Q: The target is the endolytic peptidoglycan transglycosylase RlpA from Acetobacteraceae.

Target sequence: MHRLAAPALLLLGLGACSTPPPPAAPQPEASGPPAQRGEASYYGPGFEGKRTASGERFDPGANTAASKTLPLGSVAEVTNLETGQSQRVRITDRGPYVKGRVVDVTPKVAEKIGLKHKGTAPVEVKPVSAPTETAAR

Starting minibinder: QSELDRRVDEYLDKYYPGASRRDRRRARRMARAMRRARRRGEEAVEEAASEGAEEIEDEELKHSLASPGFYRLVMEPLQ

Backbone model:
Amino acid sequence: MHRLAAPALLLLGLGACSTPPPPAAPQPEASGPPAQRGEASYYGPGFEGKRTASGERFDPGANTAASKTLPLGSVAEVTNLETGQSQRVRITDRGPYVKGRVVDVTPKVAEKIGLKHKGTAPVEVKPVSAPTETAAR
Amino acid sequence: QSELDRRVDEYLDKYYPGASRRDRRRARRMARAMRRARRRGEEAVEEAASEGAEEIEDEELKHSLASPGFYRLVMEPLQ
């Protein structure tokens, strides 16, 4: 007469491992300027190495832009509405001062979002973050 | 004649040497209109810049003249 104590270990197993994370609580959306729509273009030649409004030297290959309305040091996402391509840029300069133009980007960003060949495109400029004091680690 | 015209021509010679004579005249006219408008305020300068850029036929040149770089070139004090 043998009785074997076989430990029964059944873990629950609900394989519903596709649980998405809960929707974020209301995150502090950028409480700065609202998204803007208008035309974008890019810097012409001859500005490389010159100081921008932020004091930074202009680099035609950096992910930066000029805006009259967004704070210097802020980050925005520029989306070319014709191509659907977008790029995050840091605002380092003021302008453009041409009606209907809301942002000018570097030549590199213009290439990346498909703006370069036409010279202008309709865009949406969405603020991503305000200038940060601490550079958020 | 003017120092502003010379500044514009030097820029075009360096970066847009193939610019047509017609577009060179339009660029100089645009720059003059922008500086005259400065006395009436920034909105007037923006309007002059926008109107001048629309007259440019070469698309690459048009976009460069409408950029912050050219705006800064025009607005720098003359020597």
């Amino acid at each position: 007469m043998h009785r074997l104590a076989a430990p029964a270990l059944l873990l629950l197993g609900l394989g519903a491992c596709s649980t998405p994370p809960p929707p974020a609580a209301p995150q502090p959306e950028a409480s700065g300027p609202p998204a803007q729509r208008g035309e974008a273009s890019y810097y012409g030649p001859g500005f490389e190495g010159k100081r921008t409004a932020s004091g930074e030297r202009f680099d035609p290959g950096a992910n930066t832009a000029a805006s009259k309305t967004l704070p210097l040091g802020s980050v925005a996402e520029v989306t070319n509405l014709e191509t659907g391509q977008s790029q995050r840029v840091r605002i380092t300069d003021r302008g453009p001062y041409v009606k209907g133009r809301v942002v000018d980007v570097t030549p590199k960003v213009a290439e990346k979002i498909g703006l370069k060949h036409k010279g202008t495109a309709p865009v949406e400029v969405k603020p991503v973050s305000a200038p940060t004091e601490t550079a958020a680690r | 004649q003017s120092e502003l015209d010379r500044r514009v021509d030097e820029y075009l010679d360096k970066y847009y040497p193939g610019a047509s004579r017609r577009d060179r005249r339009r660029a100089r006219r645009m720059a003059r209109a922008m500086r005259r408008a400065r006395r009436r305020g920034e909105e007037a300068v923006e309007e002059a810049a926008s109107e001048g850029a629309e007259e440019i036929e070469d698309e690459e040149l048009k976009h460069s003249l409408a950029s912050p770089g050219f705006y800064r070139l025009v607005m720098e004090p003359l020597q």

A: The structures and the direction of every change in binding are computational predictions, unconfirmed by measurement.

Q: How does the binder fare with H63Q in helix 4, plus P68K and R72Q in helix 5?

A: This candidate scores below the starting design. Gln63 trades the target's Gly119 and Thr120 for hydrogen bonds to Ser41 and Tyr42. Lys68 forms a salt bridge with target Asp93 but leaves Ala66, Pro96 and Asp104, while Gln72 loses a hydrogen bond to the backbone of target Arg51. No single mutation can be blamed.

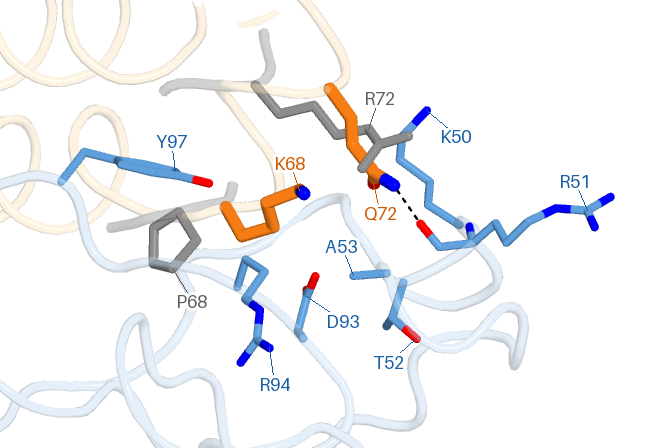
P68K and R72Q near target Arg51, Asp93 and Tyr97, with old side chains gray, new ones orange and target residues blue. Here and below, any dashes link polar atoms that lie close in one sampled model; only those that persist from model to model count as bonds in the text.

Q: What about Y15I, in helix 1?

A: It is predicted to be deleterious. Tyr15 rests against target Pro45 and Gly46, and aromatic rings often stack well on proline. The isoleucine candidate cannot be placed reliably, so its contacts are unknown.

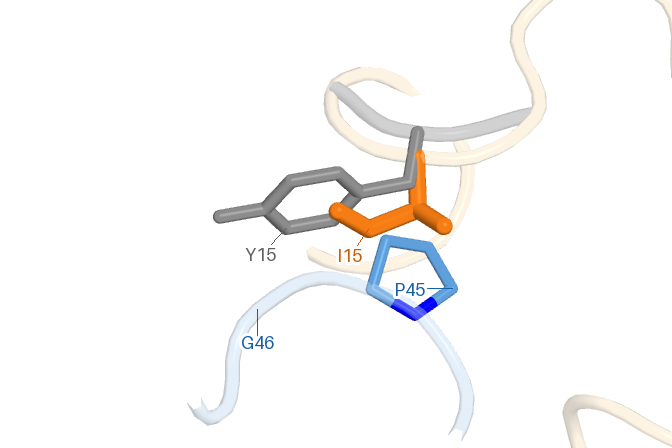
Y15I laid onto the earlier design's pose, beside target Pro45 and Gly46.

Q: And S64L, in helix 4?

A: It is a poorer predicted binder. Serine only grazes target Gly44 and Pro45, whereas leucine settles against Pro45, and binder Ser50 gains a hydrogen bond to the backbone of target Lys99. These added contacts do not explain the decline.

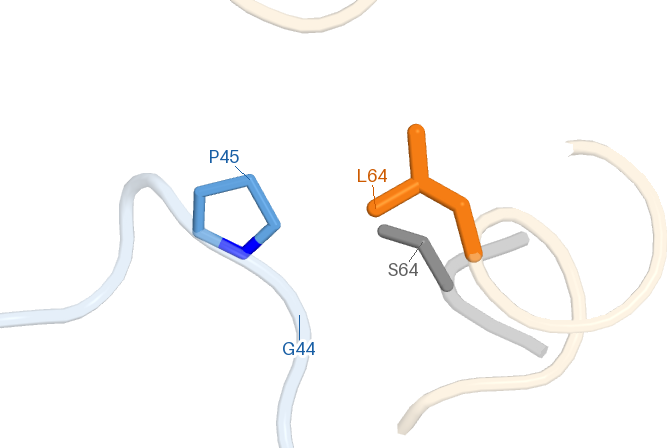
S64L beside target Gly44 and Pro45.

Q: Suppose Y11V and Y15N in helix 1 come with A49M in helix 3?

A: Together they are predicted to diminish binding. Val11 lacks tyrosine's hydrogen bond to the backbone of target Pro45, and Asn15 keeps Pro45 but loses Gly46. Binder position 49 remains marginal. Removing both tyrosines is a plausible cause, though it is not isolated.

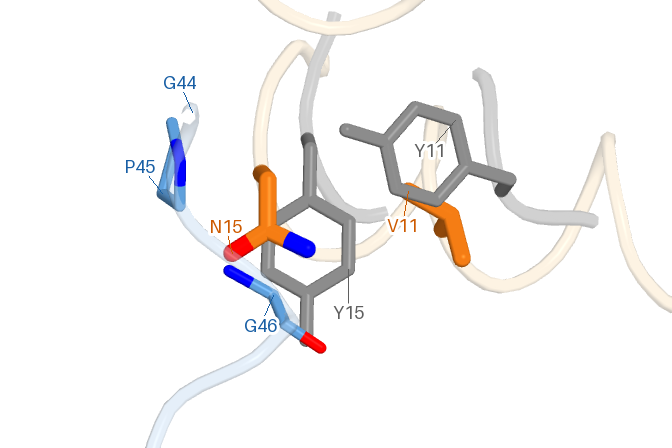
Y15N and Y11V beside target Gly44, Pro45 and Gly46.

Q: What does H63E do?

A: It is predicted to be neutral, so the incumbent stays. Glutamate keeps histidine's contact with target Thr120 and drops Gly119, suggesting that the latter contributes little here.

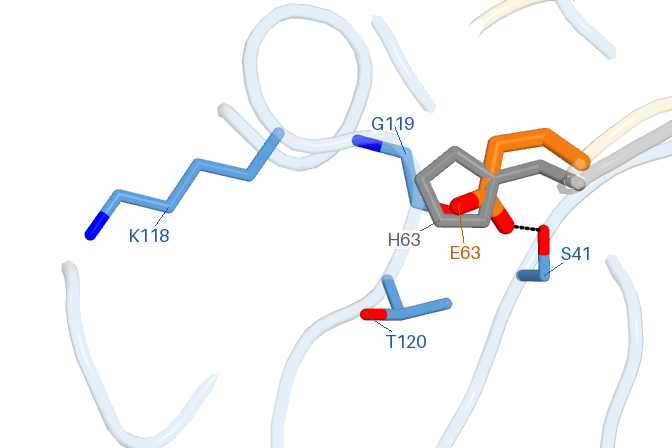
H63E near target Lys118, Gly119 and Thr120.

Q: How about Y11Q and S64A, with E46G in helix 3?

A: The set is predicted to be damaging. Gln11 loses the hydrogen bond to target Pro45, and Ala64 gives up an already faint contact. Gly46 forfeits a salt bridge with target Lys68 and most of the packing against Tyr97. Any of these losses could contribute.

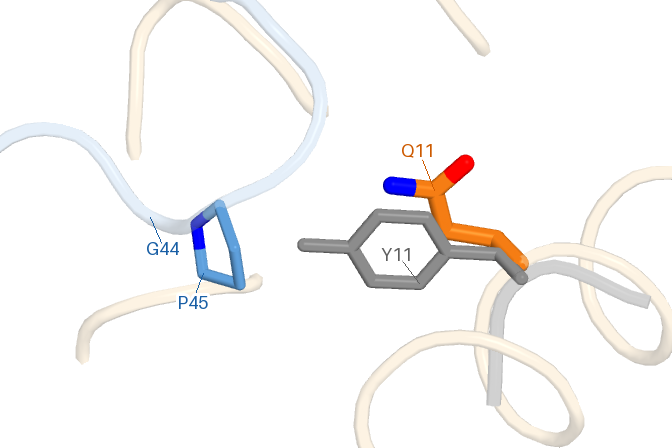
Y11Q beside target Gly44 and Pro45.

Q: What happens with P68S?

A: It is predicted to boost binding and becomes the incumbent. Proline lies against target Tyr43, Ala66, Pro96 and Asp104. Serine keeps Tyr43 and hydrogen-bonds to Asp104 through both backbone and side chain. Proline has neither an amide hydrogen nor a hydroxyl, so serine probably suits that carboxylate better. Binder Ser50 also gains a hydrogen bond to the backbone of target Lys99.

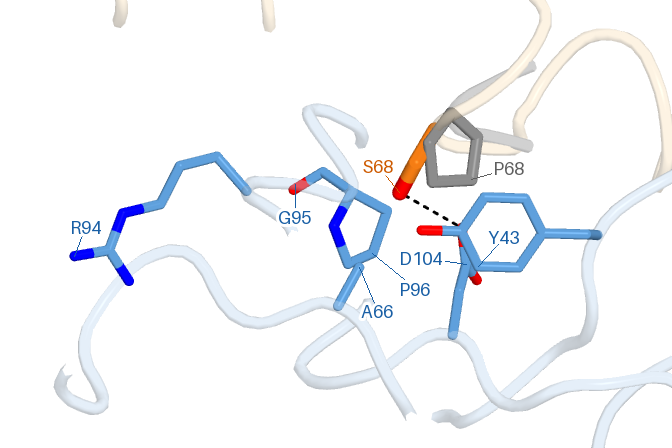
P68S among target Tyr43, Ala66, Pro96 and Asp104.

Q: And A66G, in the binder's helix 4?

A: This scores above the incumbent and is carried forward with P68S. Both residues only skim the target around Val98 and Arg101, but the backbone of binder His63 now hydrogen-bonds to Arg101. Removing the methyl group may let the helix settle closer.

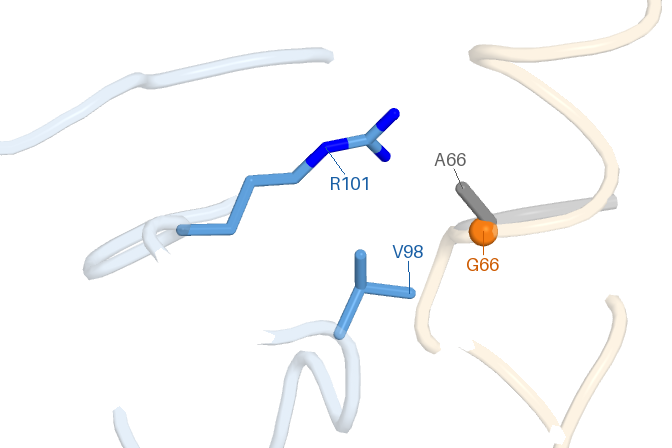
A66G beside target Val98 and Arg101.

Q: What comes of E42A, in helix 3?

A: It is predicted to be strongly deleterious. Glu42 lies against target Tyr97, while alanine makes no lasting contact. Side-chain length or negative charge may matter, although one lost contact hardly explains so large a drop.

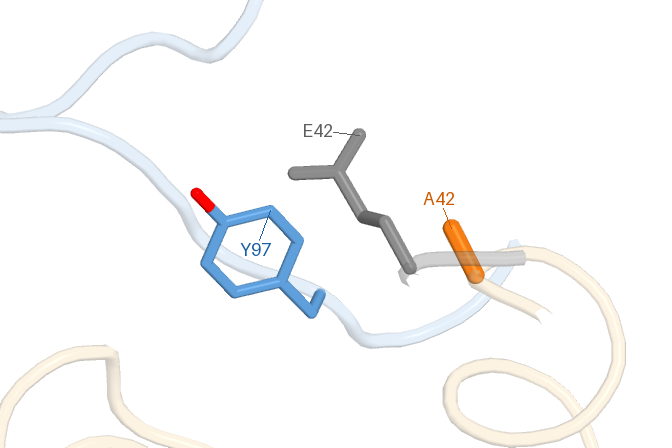
E42A beside target Tyr97.

Q: How does R72K compare?

A: It scores below the incumbent. Arginine and lysine both form a salt bridge with target Asp93, so the contacts leave the difference unexplained.

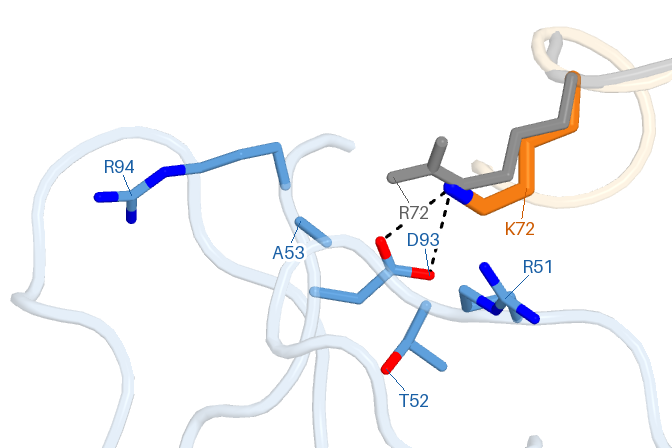
R72K near target Arg51 and Asp93.

Q: What of Y15V, E42Y and E46L together?

A: That candidate is a far poorer predicted binder, with no dependable pose. It replaces the tyrosine on target Pro45 and both glutamates on target Tyr97, including Glu46, which pairs with target Lys68. Losing these interactions may be costly, but their shares cannot be separated.

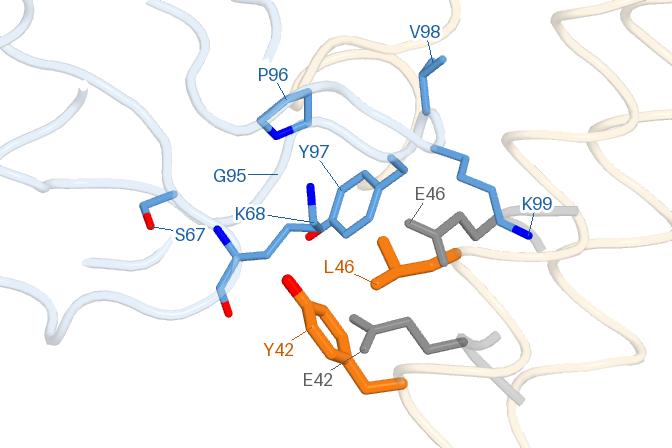
E46L and E42Y near target Lys68, Tyr97 and Lys99.

Q: And E47F and H63L, with S67F in the loop between helices 4 and 5?

A: They are predicted to diminish binding sharply. Phe67 gains packing against target Tyr42, Tyr43, Gly44 and Asp104, but Leu63 loses hydrogen bonds to target Arg101 and Lys118. Binder Phe47 finds no stable partner, and binder Glu42 leaves target Tyr97. Extra bulk in the loop might be shifting the binder.

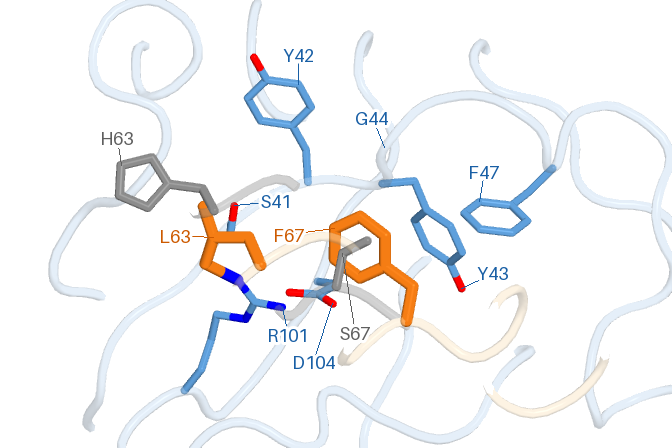
S67F and H63L near target Tyr42, Tyr43, Arg101 and Asp104.

Q: Where does S64N land?

A: It is predicted to be tolerated, scoring about level, and is not kept. Asparagine sits against target Gly44, which serine only brushes. As with leucine, more contact here brings no predicted gain.

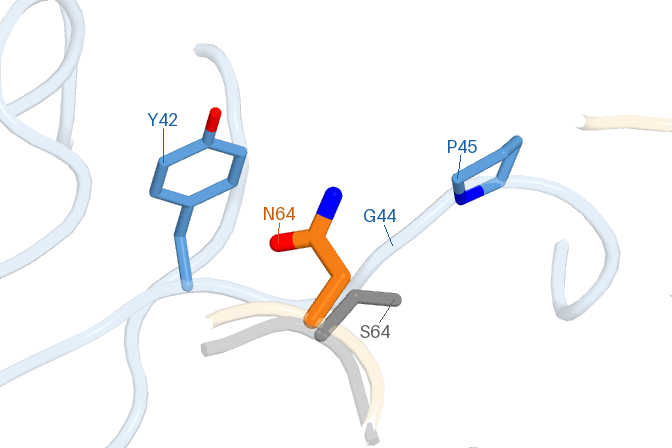
S64N beside target Tyr42, Gly44 and Pro45.

Q: What about the consecutive mutations G66M, S67R and S68M?

A: They score far below the incumbent. Met66 meets target Val98, and Arg67 hydrogen-bonds to target Ser41, Tyr42 and Gly119. Met68 retains the backbone bond to target Asp104 but lacks serine's side-chain bonds to Asp104 and Arg94. The binder's hydrogen bonds to target Lys99 and Arg101 also vanish, suggesting that three long side chains disturb a close fit.

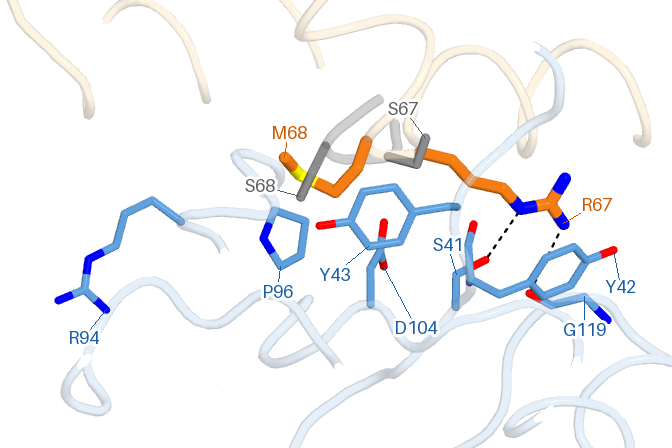
S68M and S67R among target Ser41, Tyr43, Arg94 and Asp104.

Q: Suppose V45I and S50T in helix 3 come with R72K?

A: The combination is predicted to be beneficial, and all three enter the incumbent. Ile45 just reaches target Tyr97, and Thr50 preserves the bond to the backbone of target Lys99. Lys72 pairs with target Asp93 and adds a hydrogen bond to the Arg51 backbone, while binder Glu42 gains a salt bridge with target Lys68. Since R72K alone scores lower, the gain presumably depends on one or both helix 3 mutations.

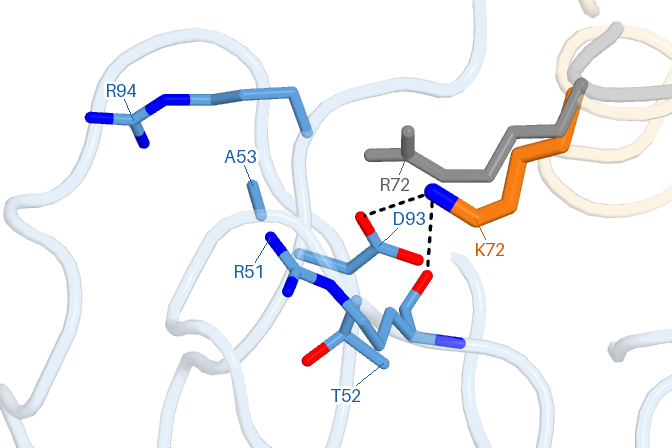
R72K near target Arg51, Asp93 and Arg94.

Q: How do E42D, I45V and G66A fare?

A: They are predicted to be severely damaging. Asp42 keeps the charge but, one carbon shorter, loses target Lys68 and Tyr97. With Ala66, the backbone bonds from binder positions 63 and 66 to target Arg101 disappear. Val45 still grazes target Tyr97. This agrees with the single mutations at 42 and 66, without showing which change dominates.

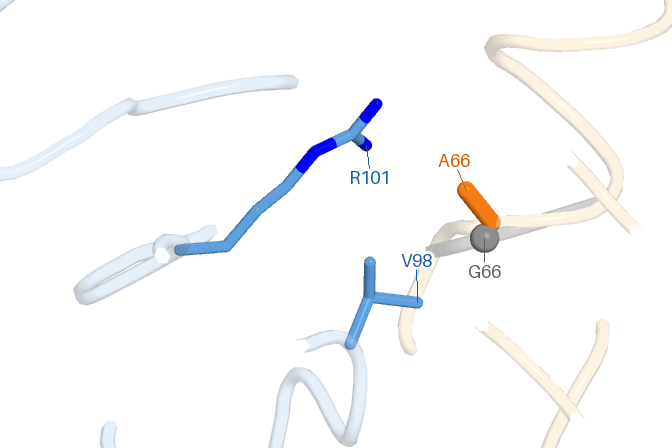
G66A beside target Val98 and Arg101.

Q: And E46R?

A: It is a much poorer predicted binder. Arginine still lies against target Tyr97, but the salt bridges from binder positions 42 and 46 to target Lys68 are both gone. A positive charge probably repels the lysine that glutamate attracts.

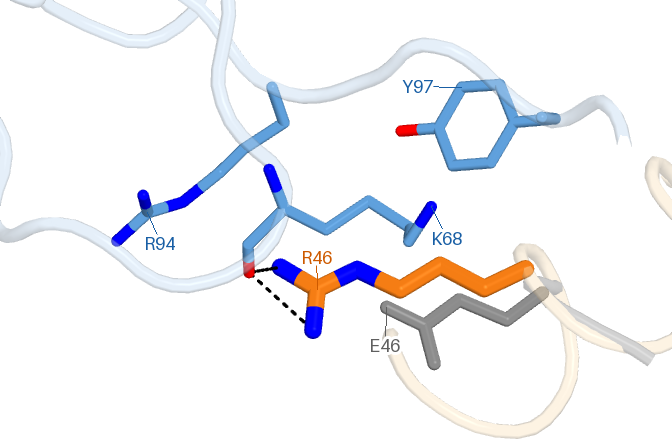
E46R near target Lys68, Arg94 and Tyr97, with the old binder laid onto the new pose.

Q: Which design comes out best overall?

A: The one carrying V45I, S50T, A66G, P68S and R72K. It scores far above the start, and its interface is confidently predicted.

Its sequence: QSELDRRVDEYLDKYYPGASRRDRRRARRMARAMRRARRRGEEAIEEAATEGAEEIEDEELKHSLGSSGFYKLVMEPLQ

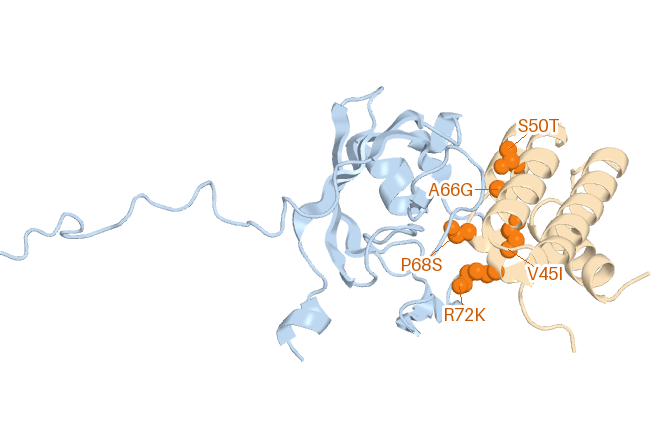
The final complex, with the target pale blue, the binder pale orange and side chains that differ from the start as orange spheres.

Q: What does this target want from a binder?

A: The predictions favor glutamates at binder positions 42 and 46, long enough to lie against target Tyr97 and pair with Lys68. They also favor small residues where helices 4 and 5 meet: Gly66, with backbone bonding to target Arg101, and Ser68, donating hydrogen bonds to target Asp104 and the Arg94 backbone.

Around these, binder Tyr11, Tyr15 and Tyr16 gather at target Pro45, binder Tyr71 rests on target Tyr97, and binder Glu47 and Thr50 engage target Lys99. Binder His63 contacts target Arg101 and the stretch from Lys118 to Thr120. A positive side chain at 72 pairs with target Asp93, with the choice of lysine or arginine apparently depending on context.

The predictions disfavor shortening Glu42, reversing the charge at 46, and placing isoleucine at 15 or leucine at 64. Bulky side chains at binder positions 66 to 68 also look best avoided, though that evidence comes only from combined mutations.